# Side-chain changes in a minibinder against magnesium-dependent phosphatase 1

The target was an arthropod magnesium-dependent phosphatase 1, or possibly one domain of it. Its binding site was built mostly from loops. One ran from W24 to P31 and included the acidic D26, another carried R73, G75 and E76 into a helix bearing V77 and D78, and a third supplied Y99, P100 and G101. E127 and the helical R129 completed the site.

Target sequence: MVTVPRKLPKLVVFDLDYTLWPFWVDTHVTPPFRKLNGQVVDTGGKKIEFYPEVPQILQTLQDLNIPIGVASRTGEVDGANQLIQLFDWDKYFWQKEIYPGCKKTHFNSFKKSSGTPFEEMLFFDDEHRNIVDLQSFKVTAILVENGMTMKELQRGLDEFAK

The starting 82-residue minibinder: GIKEVTKEEALNIARNFKKMKKKERFVLKDGKKEFYLTYYPRFRLLTVRFRENVLELPASMPQEEVMKRVEALLEIFKNAPN

A model of the two together, with the target as the first chain:
């Protein structure tokens, strides 16, 4: 559970690689993916897992009525979407922006679709370059070093509320 | 899969990626160090990665600039600790 600050973001956005799952989807695993006996596996049979608290994080944000976006620079678009589907996460995501290039493009799309000002957005990403770029838009951007946890979610919500 | 390559093969991929027609993934290994190249035909893009260093090299980029950036990252790879 999180302690709910007085001020909450109107949109929370997550990176994928090393933020919601501990790998690069274009490198460490081989799409297509499938479910085998309740486990998601890649083409070679490698078990594909995510950071264990991610379902709780997504559900917590949904329970707070905060829309959730995905912003990923991977070129492995189909594989990333397939994993989101197989993990049963697609129901949580309001909008997914998955394609190469600077994430300012991804966030311009979120602003256009939602009308939400950048200052009302909270963003989690493991790569410093993306944090710098979105801070320049005045998004509250949080560098995640060891994947998402409920503690990291709390830290981001607290930072947003300052 | 991912195809293991030599340094010379990695340089050749960087020289010729604009002619490639399929998504392909390559790795150059040196001990624990792994240097990755992935070509995405959908985006006409070569992605080159070593640890936190990522190059996104579109086919529209002049070939001389592509090679300059790839060679610079290979130098970082060569000099990095295992």
């Amino acid at each position: 559970m999180v302690t709910v600050p007085r001020k909450l973001p109107k949109l929370v956005v997550f990176d994928l690689d090393y933020t919601l799952w501990p790998f690069w989807v274009d490198t460490h695993v081989t799409p297509p993916f499938r479910k085998l006996n309740g486990q998601v596996v890649d083409t070679g049979g490698k078990k594909i897992e995510f950071y264990p608290e991610v379902p709780q994080i997504l559900q917590t944000l949904q329970d707070l009525n905060i829309p959730i976006g995905v912003a990923s620079r991977t070129g492995e678009v189909d594989g990333a979407n397939q994993l989101i589907q197989l993990f049963d996460w697609d129901k949580y995501f309001w909008q997914k922006e998955i394609y190469p290039g600077c994430k300012k493009t991804h966030f311009n799309s979120f602003k256009k679709s939602s009308g939400t000002p950048f200052e009302e957005m909270l963003f989690f990403d493991d790569e410093h370059r993306n944090i710098v770029d979105l801070q320049s838009f005045k998004v509250t951007a949080i560098l995640v070093e060891n994947g998402m946890t409920m503690k990291e979610l709390q830290r981001g919500l607290d930072e947003f509320a300052k | 899969g991912i195809k293991e390559v030599t340094k010379e093969e990695a340089l050749n991929i960087a020289r010729n990626f604009k002619k490639m027609k399929k998504k392909e993934r390559f790795v150059l290994k040196d001990g624990k160090k792994e240097f990755y190249l992935t070509y995405y035909p959908r985006f006409r893009l070569l992605t080159v990665r070593f640890r936190e260093n990522v190059l996104e090299l579109p086919a529209s980029m002049p070939q001389e600039e592509v090679m300059k950036r790839v060679e610079a990252l290979l130098e970082i790879f060569k000099n990095a600790p295992n």

The binder faced this surface with side chains from four strands and their neighbouring loops. Each mutant was compared with the current lead, which at first was the starting design. All structures and binding effects described here were computed, and none was measured.

## 1. F43→N

When F43→N was introduced, the predicted complex with the target was far weaker. From a binder loop, F43 had rested against the target's G75, V77, Y99 and P100, a largely nonpolar patch. With asparagine, the binder could not be placed reliably on the target. A small polar amide probably could not cover this surface as the ring had, and the lead kept F43.

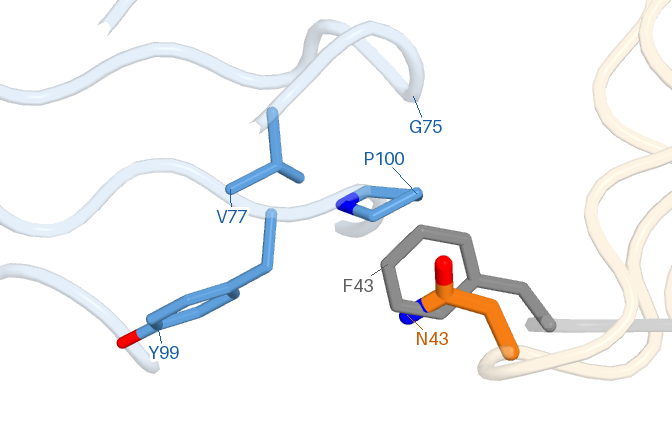
F43→N beside the target's G75, V77, Y99 and P100, with the old side chain in gray, the new one in orange and target residues in blue. Dashes in these pictures mark polar contacts in a single prediction; the text follows the consensus of the predictions, so the two can differ.

## 2. R25→Y

The R25→Y mutation severely compromised predicted affinity for the target. R25, on the binder's first strand, had hydrogen-bonded to the backbone of the target's D26, T27 and V29 while lying against T27. Tyrosine traded all this for a hydrogen bond to the target's E76. Arginine can donate to several backbone carbonyls at once, which a lone hydroxyl cannot, and that likely accounted for the loss. R25 stayed.

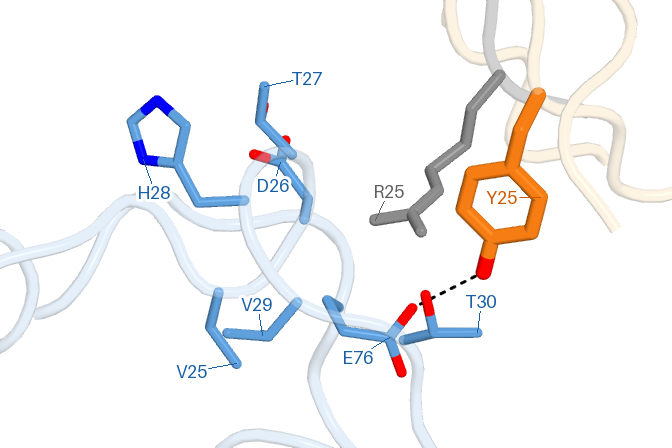
R25→Y with the target's V25 to T30 stretch and E76.

## 3. R51→M

The R51→M variant was expected to bind the target about as well as the current lead. This binder loop residue only grazed the target's W24, whether as arginine or as methionine. Its charge apparently mattered little at the rim of the interface, and the change was not kept.

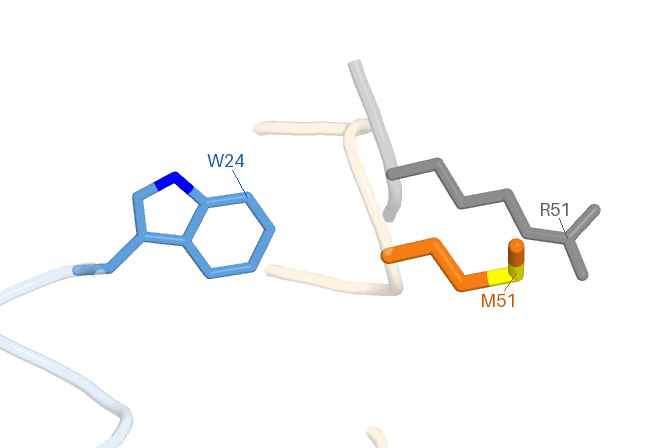
R51→M near the target's W24.

## 4. E52→K

E52→K, applied to this binder, yielded a tighter predicted binder and became the current lead. Neither glutamate nor lysine at this loop position made a lasting contact with the target, although elsewhere the binder's R42 gained a salt bridge to the target's D78. The charge reversal may have suited the site's acidic residues from a distance, but contacts at position 52 did not explain the gain.

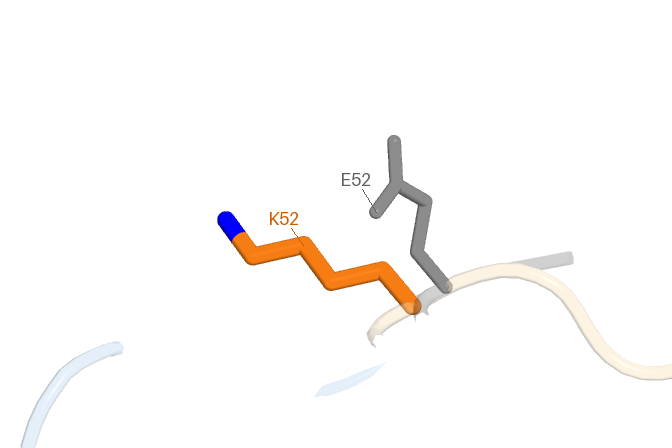
E52→K, with no target residue near enough to be drawn.

## 5. E56→Q

With E56→Q introduced, the modelled complex was weaker. E56, on the binder's fourth strand, had formed salt bridges with the target's R73 and R129, whereas glutamine made only a hydrogen bond to the R73 backbone. The binder's R25 and R49 picked up hydrogen bonds to the target's T30 and T27, respectively, but its Y40 lost one to D26. Since glutamine is nearly the same shape as glutamate, the missing negative charge was the likely cause. E56 was retained.

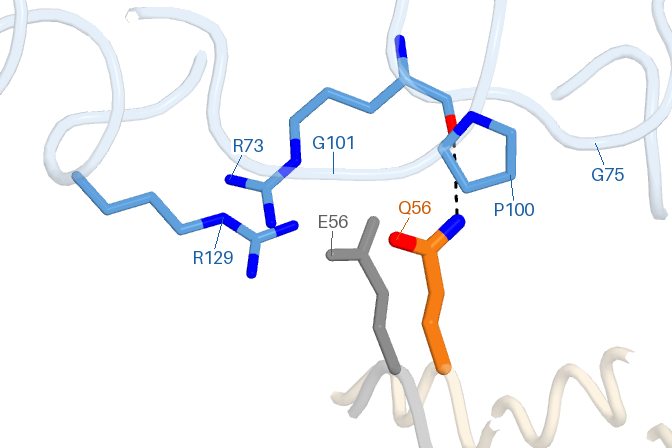
E56→Q with the target's R73, G75, P100, G101 and R129.

## 6. V54→F

The V54→F mutation left predicted affinity essentially unchanged. On the binder's fourth strand, valine had only brushed the target's E127 and R129, while phenylalanine lay against R129. The binder's E56 also gained a hydrogen bond to the target's G101 backbone, and R25 shifted its contacts from the target's T27 toward V25 and D26. An aromatic ring can sit well against arginine, but these rearrangements brought no net benefit, so V54 remained.

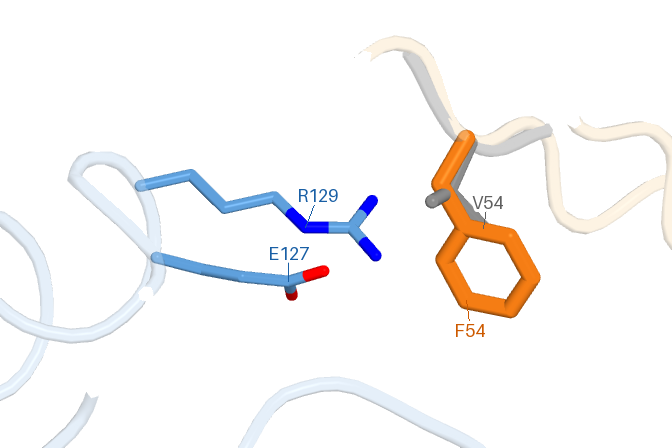
V54→F beside the target's E127 and R129.

## 7. R49→E

The R49→E variant was predicted to bind far less tightly than the current lead. R49, on the binder's third strand, had leaned on the target's W24 and paired with D26, having paired with E127 in the starting design. The glutamate mutant gave no dependable binding arrangement. A carboxylate near those acidic residues would presumably have turned attraction into repulsion, and the change was discarded.

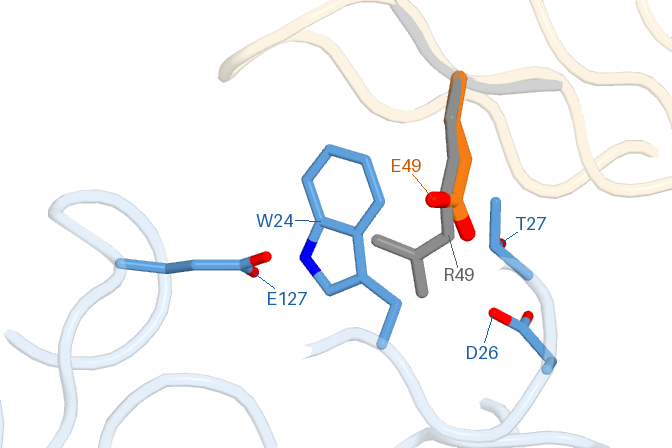
R49→E laid onto the earlier design's pose, with the target's W24, D26, T27 and E127.

## 8. D30→F

D30→F yielded a binder computed to be about equivalent to the current lead. Neither side chain at this position on the binder's first strand engaged the target consistently, and the only difference elsewhere was that R25 no longer lay against the target's T27. The ring seemingly had no target surface to bury, and D30 was left in place.

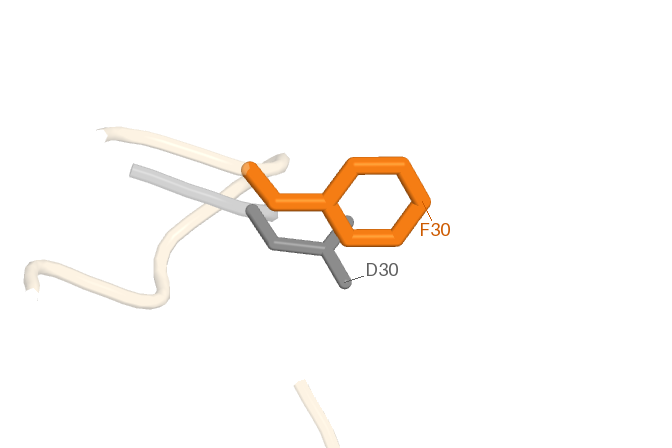
D30→F, with no target residue within drawing range.

## 9. R25→Y

When R25→Y was introduced again, now alongside the binder's K52, the predicted complex was far weaker. As before, tyrosine reached the target's E76 but gave up arginine's hydrogen bonds to the backbone of D26, T27 and V29, together with its packing against T27. The same result in both backgrounds supported the idea that this target loop needed arginine's spread of donors. The lead was unchanged.

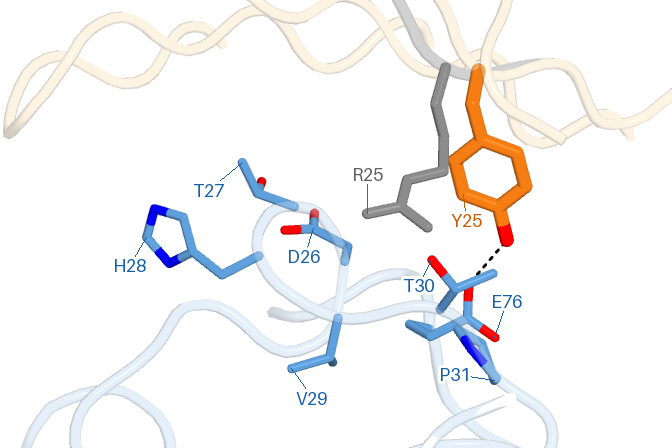
R25→Y with the target's D26 to P31 stretch and E76.

## 10. R49→K

The R49→K mutation boosted predicted affinity and was carried forward. Like arginine, lysine lay against the target's W24 and formed a salt bridge with D26. Elsewhere, the binder's R25 gained a hydrogen bond to the target's T30 while easing off T27, and its V54 settled against R129. Taken with the glutamate mutant, this suggested that position 49 needed a positive charge. Its own contacts did not show why lysine did better, though the slimmer tip may have let the interface adjust.

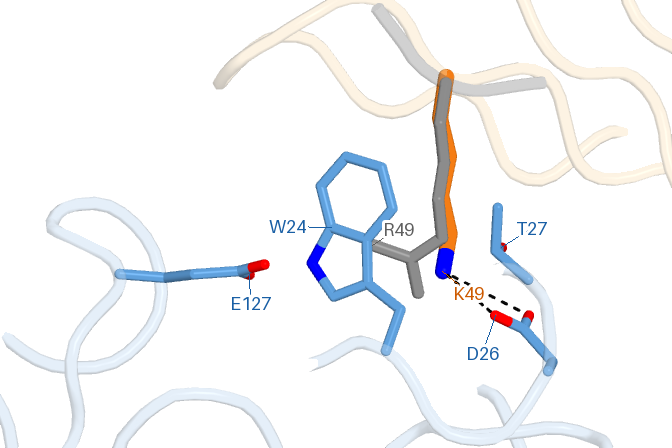
R49→K among the target's W24, D26, T27 and E127.

## 11. F43→M

The F43→M variant was expected to bind far less tightly than the current lead. The binder's phenylalanine had been covering the target's G75, V77 and P100, and with methionine no convincing complex emerged. Methionine is nonpolar, yet it fared badly, as asparagine had. Hydrophobicity alone therefore seemed insufficient, and the patch probably needed the breadth and rigidity of a ring. F43 again stayed.

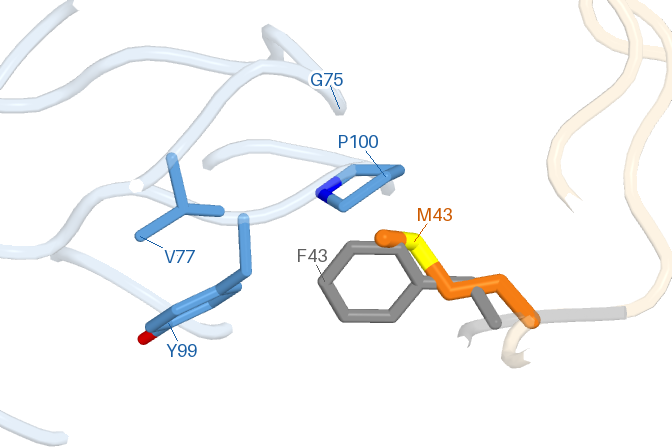
F43→M against the target's G75, V77, Y99 and P100.

## 12. T38→I

Applied to this binder, T38→I gave tighter predicted binding and produced a new lead. Threonine, on the binder's second strand, had scarcely reached the target's D26, whereas isoleucine fitted against both D26 and T27. The binder's K49 gained a hydrogen bond to T27, while its Y36 and V54 lost their packing against the target's W24 and R129, respectively. Isoleucine keeps the β-branching that suits a strand and adds nonpolar bulk, which probably filled space against the target loop.

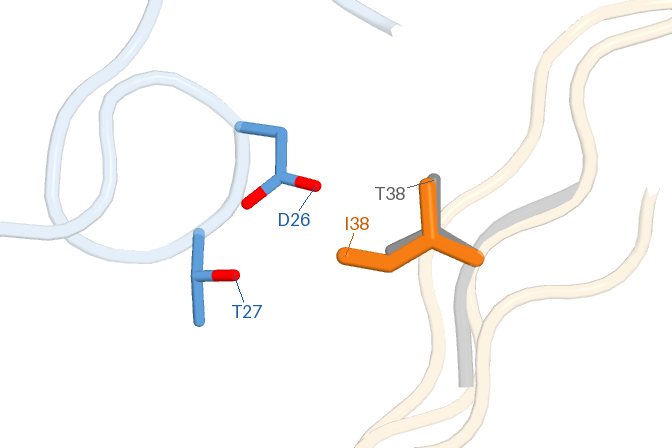
T38→I next to the target's D26 and T27.

## 13. R25→S

When R25→S was introduced, the computed complex was weaker. In the current lead, the binder's R25 had hydrogen-bonded to the target's T30 and to the backbone of D26 and V29. Serine, presumably too short to reach, held no persistent contact. With both a small and a large hydroxyl-bearing residue falling short, arginine's combination of length, charge and donors looked important, and it was kept.

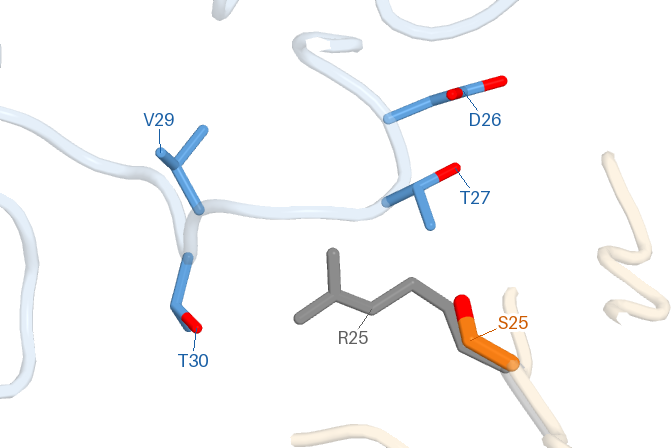
R25→S with the target's D26, T27, V29 and T30.

## 14. Y40→S

The Y40→S mutation raised predicted affinity and was adopted into the lead. Y40, on the binder's second strand, had hydrogen-bonded to the target's D26 and lain against D26 and G75, while serine merely skimmed G75. Elsewhere in the binder, R25 regained its packing against the target's T27, Y36 returned to W24, and the R42 salt bridge to D78, which had lapsed, reappeared. R25 did lose its hydrogen bond to the D26 backbone. Removing the bulky ring may have let its neighbours seat better, outweighing the contacts tyrosine had made itself.

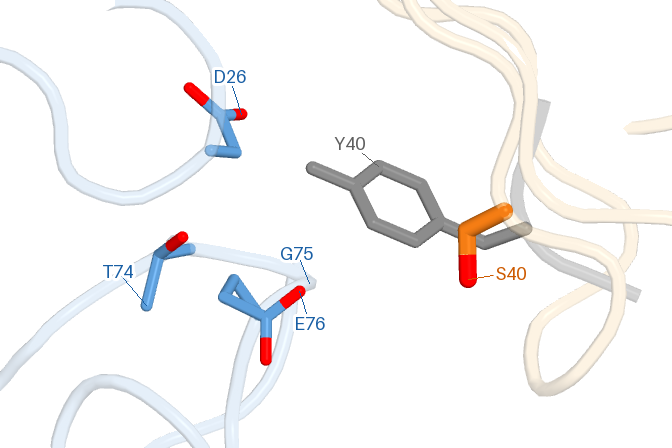
Y40→S with the target's D26, T74, G75 and E76.

## 15. V54→W

The V54→W variant was predicted to bind about as well as the current lead. The binder's valine had rested against the target's R129, and tryptophan spread further, touching W24 and E127 as well. The binder's E56 again gained a hydrogen bond to the target's G101 backbone. As with phenylalanine, extra contact here brought no clear advantage, and V54 was retained.

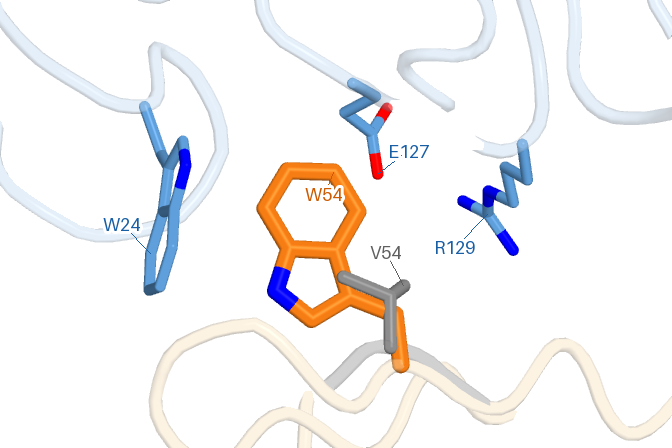
V54→W with the target's W24, E127 and R129.

## The final design and what the target favored

The best design overall was the lead from mutant 14, carrying T38→I/Y40→S/R49→K/E52→K. It was predicted to bind far better than the starting design, with a confidently modelled interface.

Final sequence: GIKEVTKEEALNIARNFKKMKKKERFVLKDGKKEFYLIYSPRFRLLTVKFRKNVLELPASMPQEEVMKRVEALLEIFKNAPN

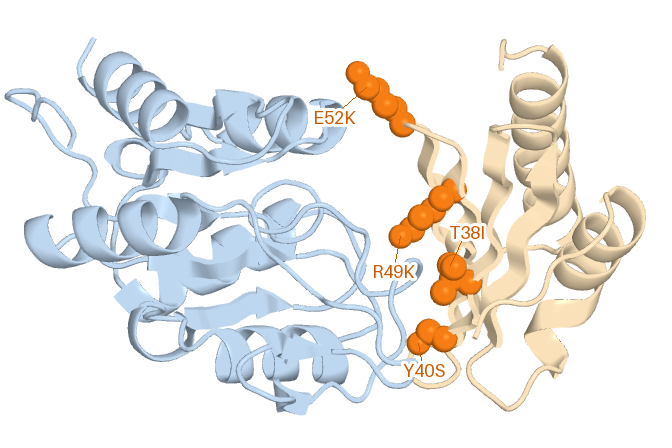
The whole final complex, with the target in pale blue, the binder in pale orange and the side chains that differ from the start as orange spheres.

The predictions favored a binder built around positions 25, 43 and 49. Position 25 called for arginine, hydrogen-bonding along the target's T27 to T30 stretch. Position 43 called for phenylalanine over the target's G75, V77, Y99 and P100. Position 49 needed a positive charge beside the target's W24 and D26, with lysine preferred to arginine. In support, the predictions favored glutamate at binder position 56, facing the target's R73, and isoleucine at 38, against D26 and T27. Serine was preferred to tyrosine at 40 and lysine to glutamate at 52, both apparently for indirect reasons.

The binder's K23 and R42 paired with the target's E76 and D78, and its Y36 and L45 covered W24 and P100, but none of these positions was varied. Aromatic rings at binder positions 30 and 54, and methionine at 51, offered no predicted gain. The changes the predictions argued against were replacing R25, losing the ring at 43, placing an acid at 49 and neutralizing E56.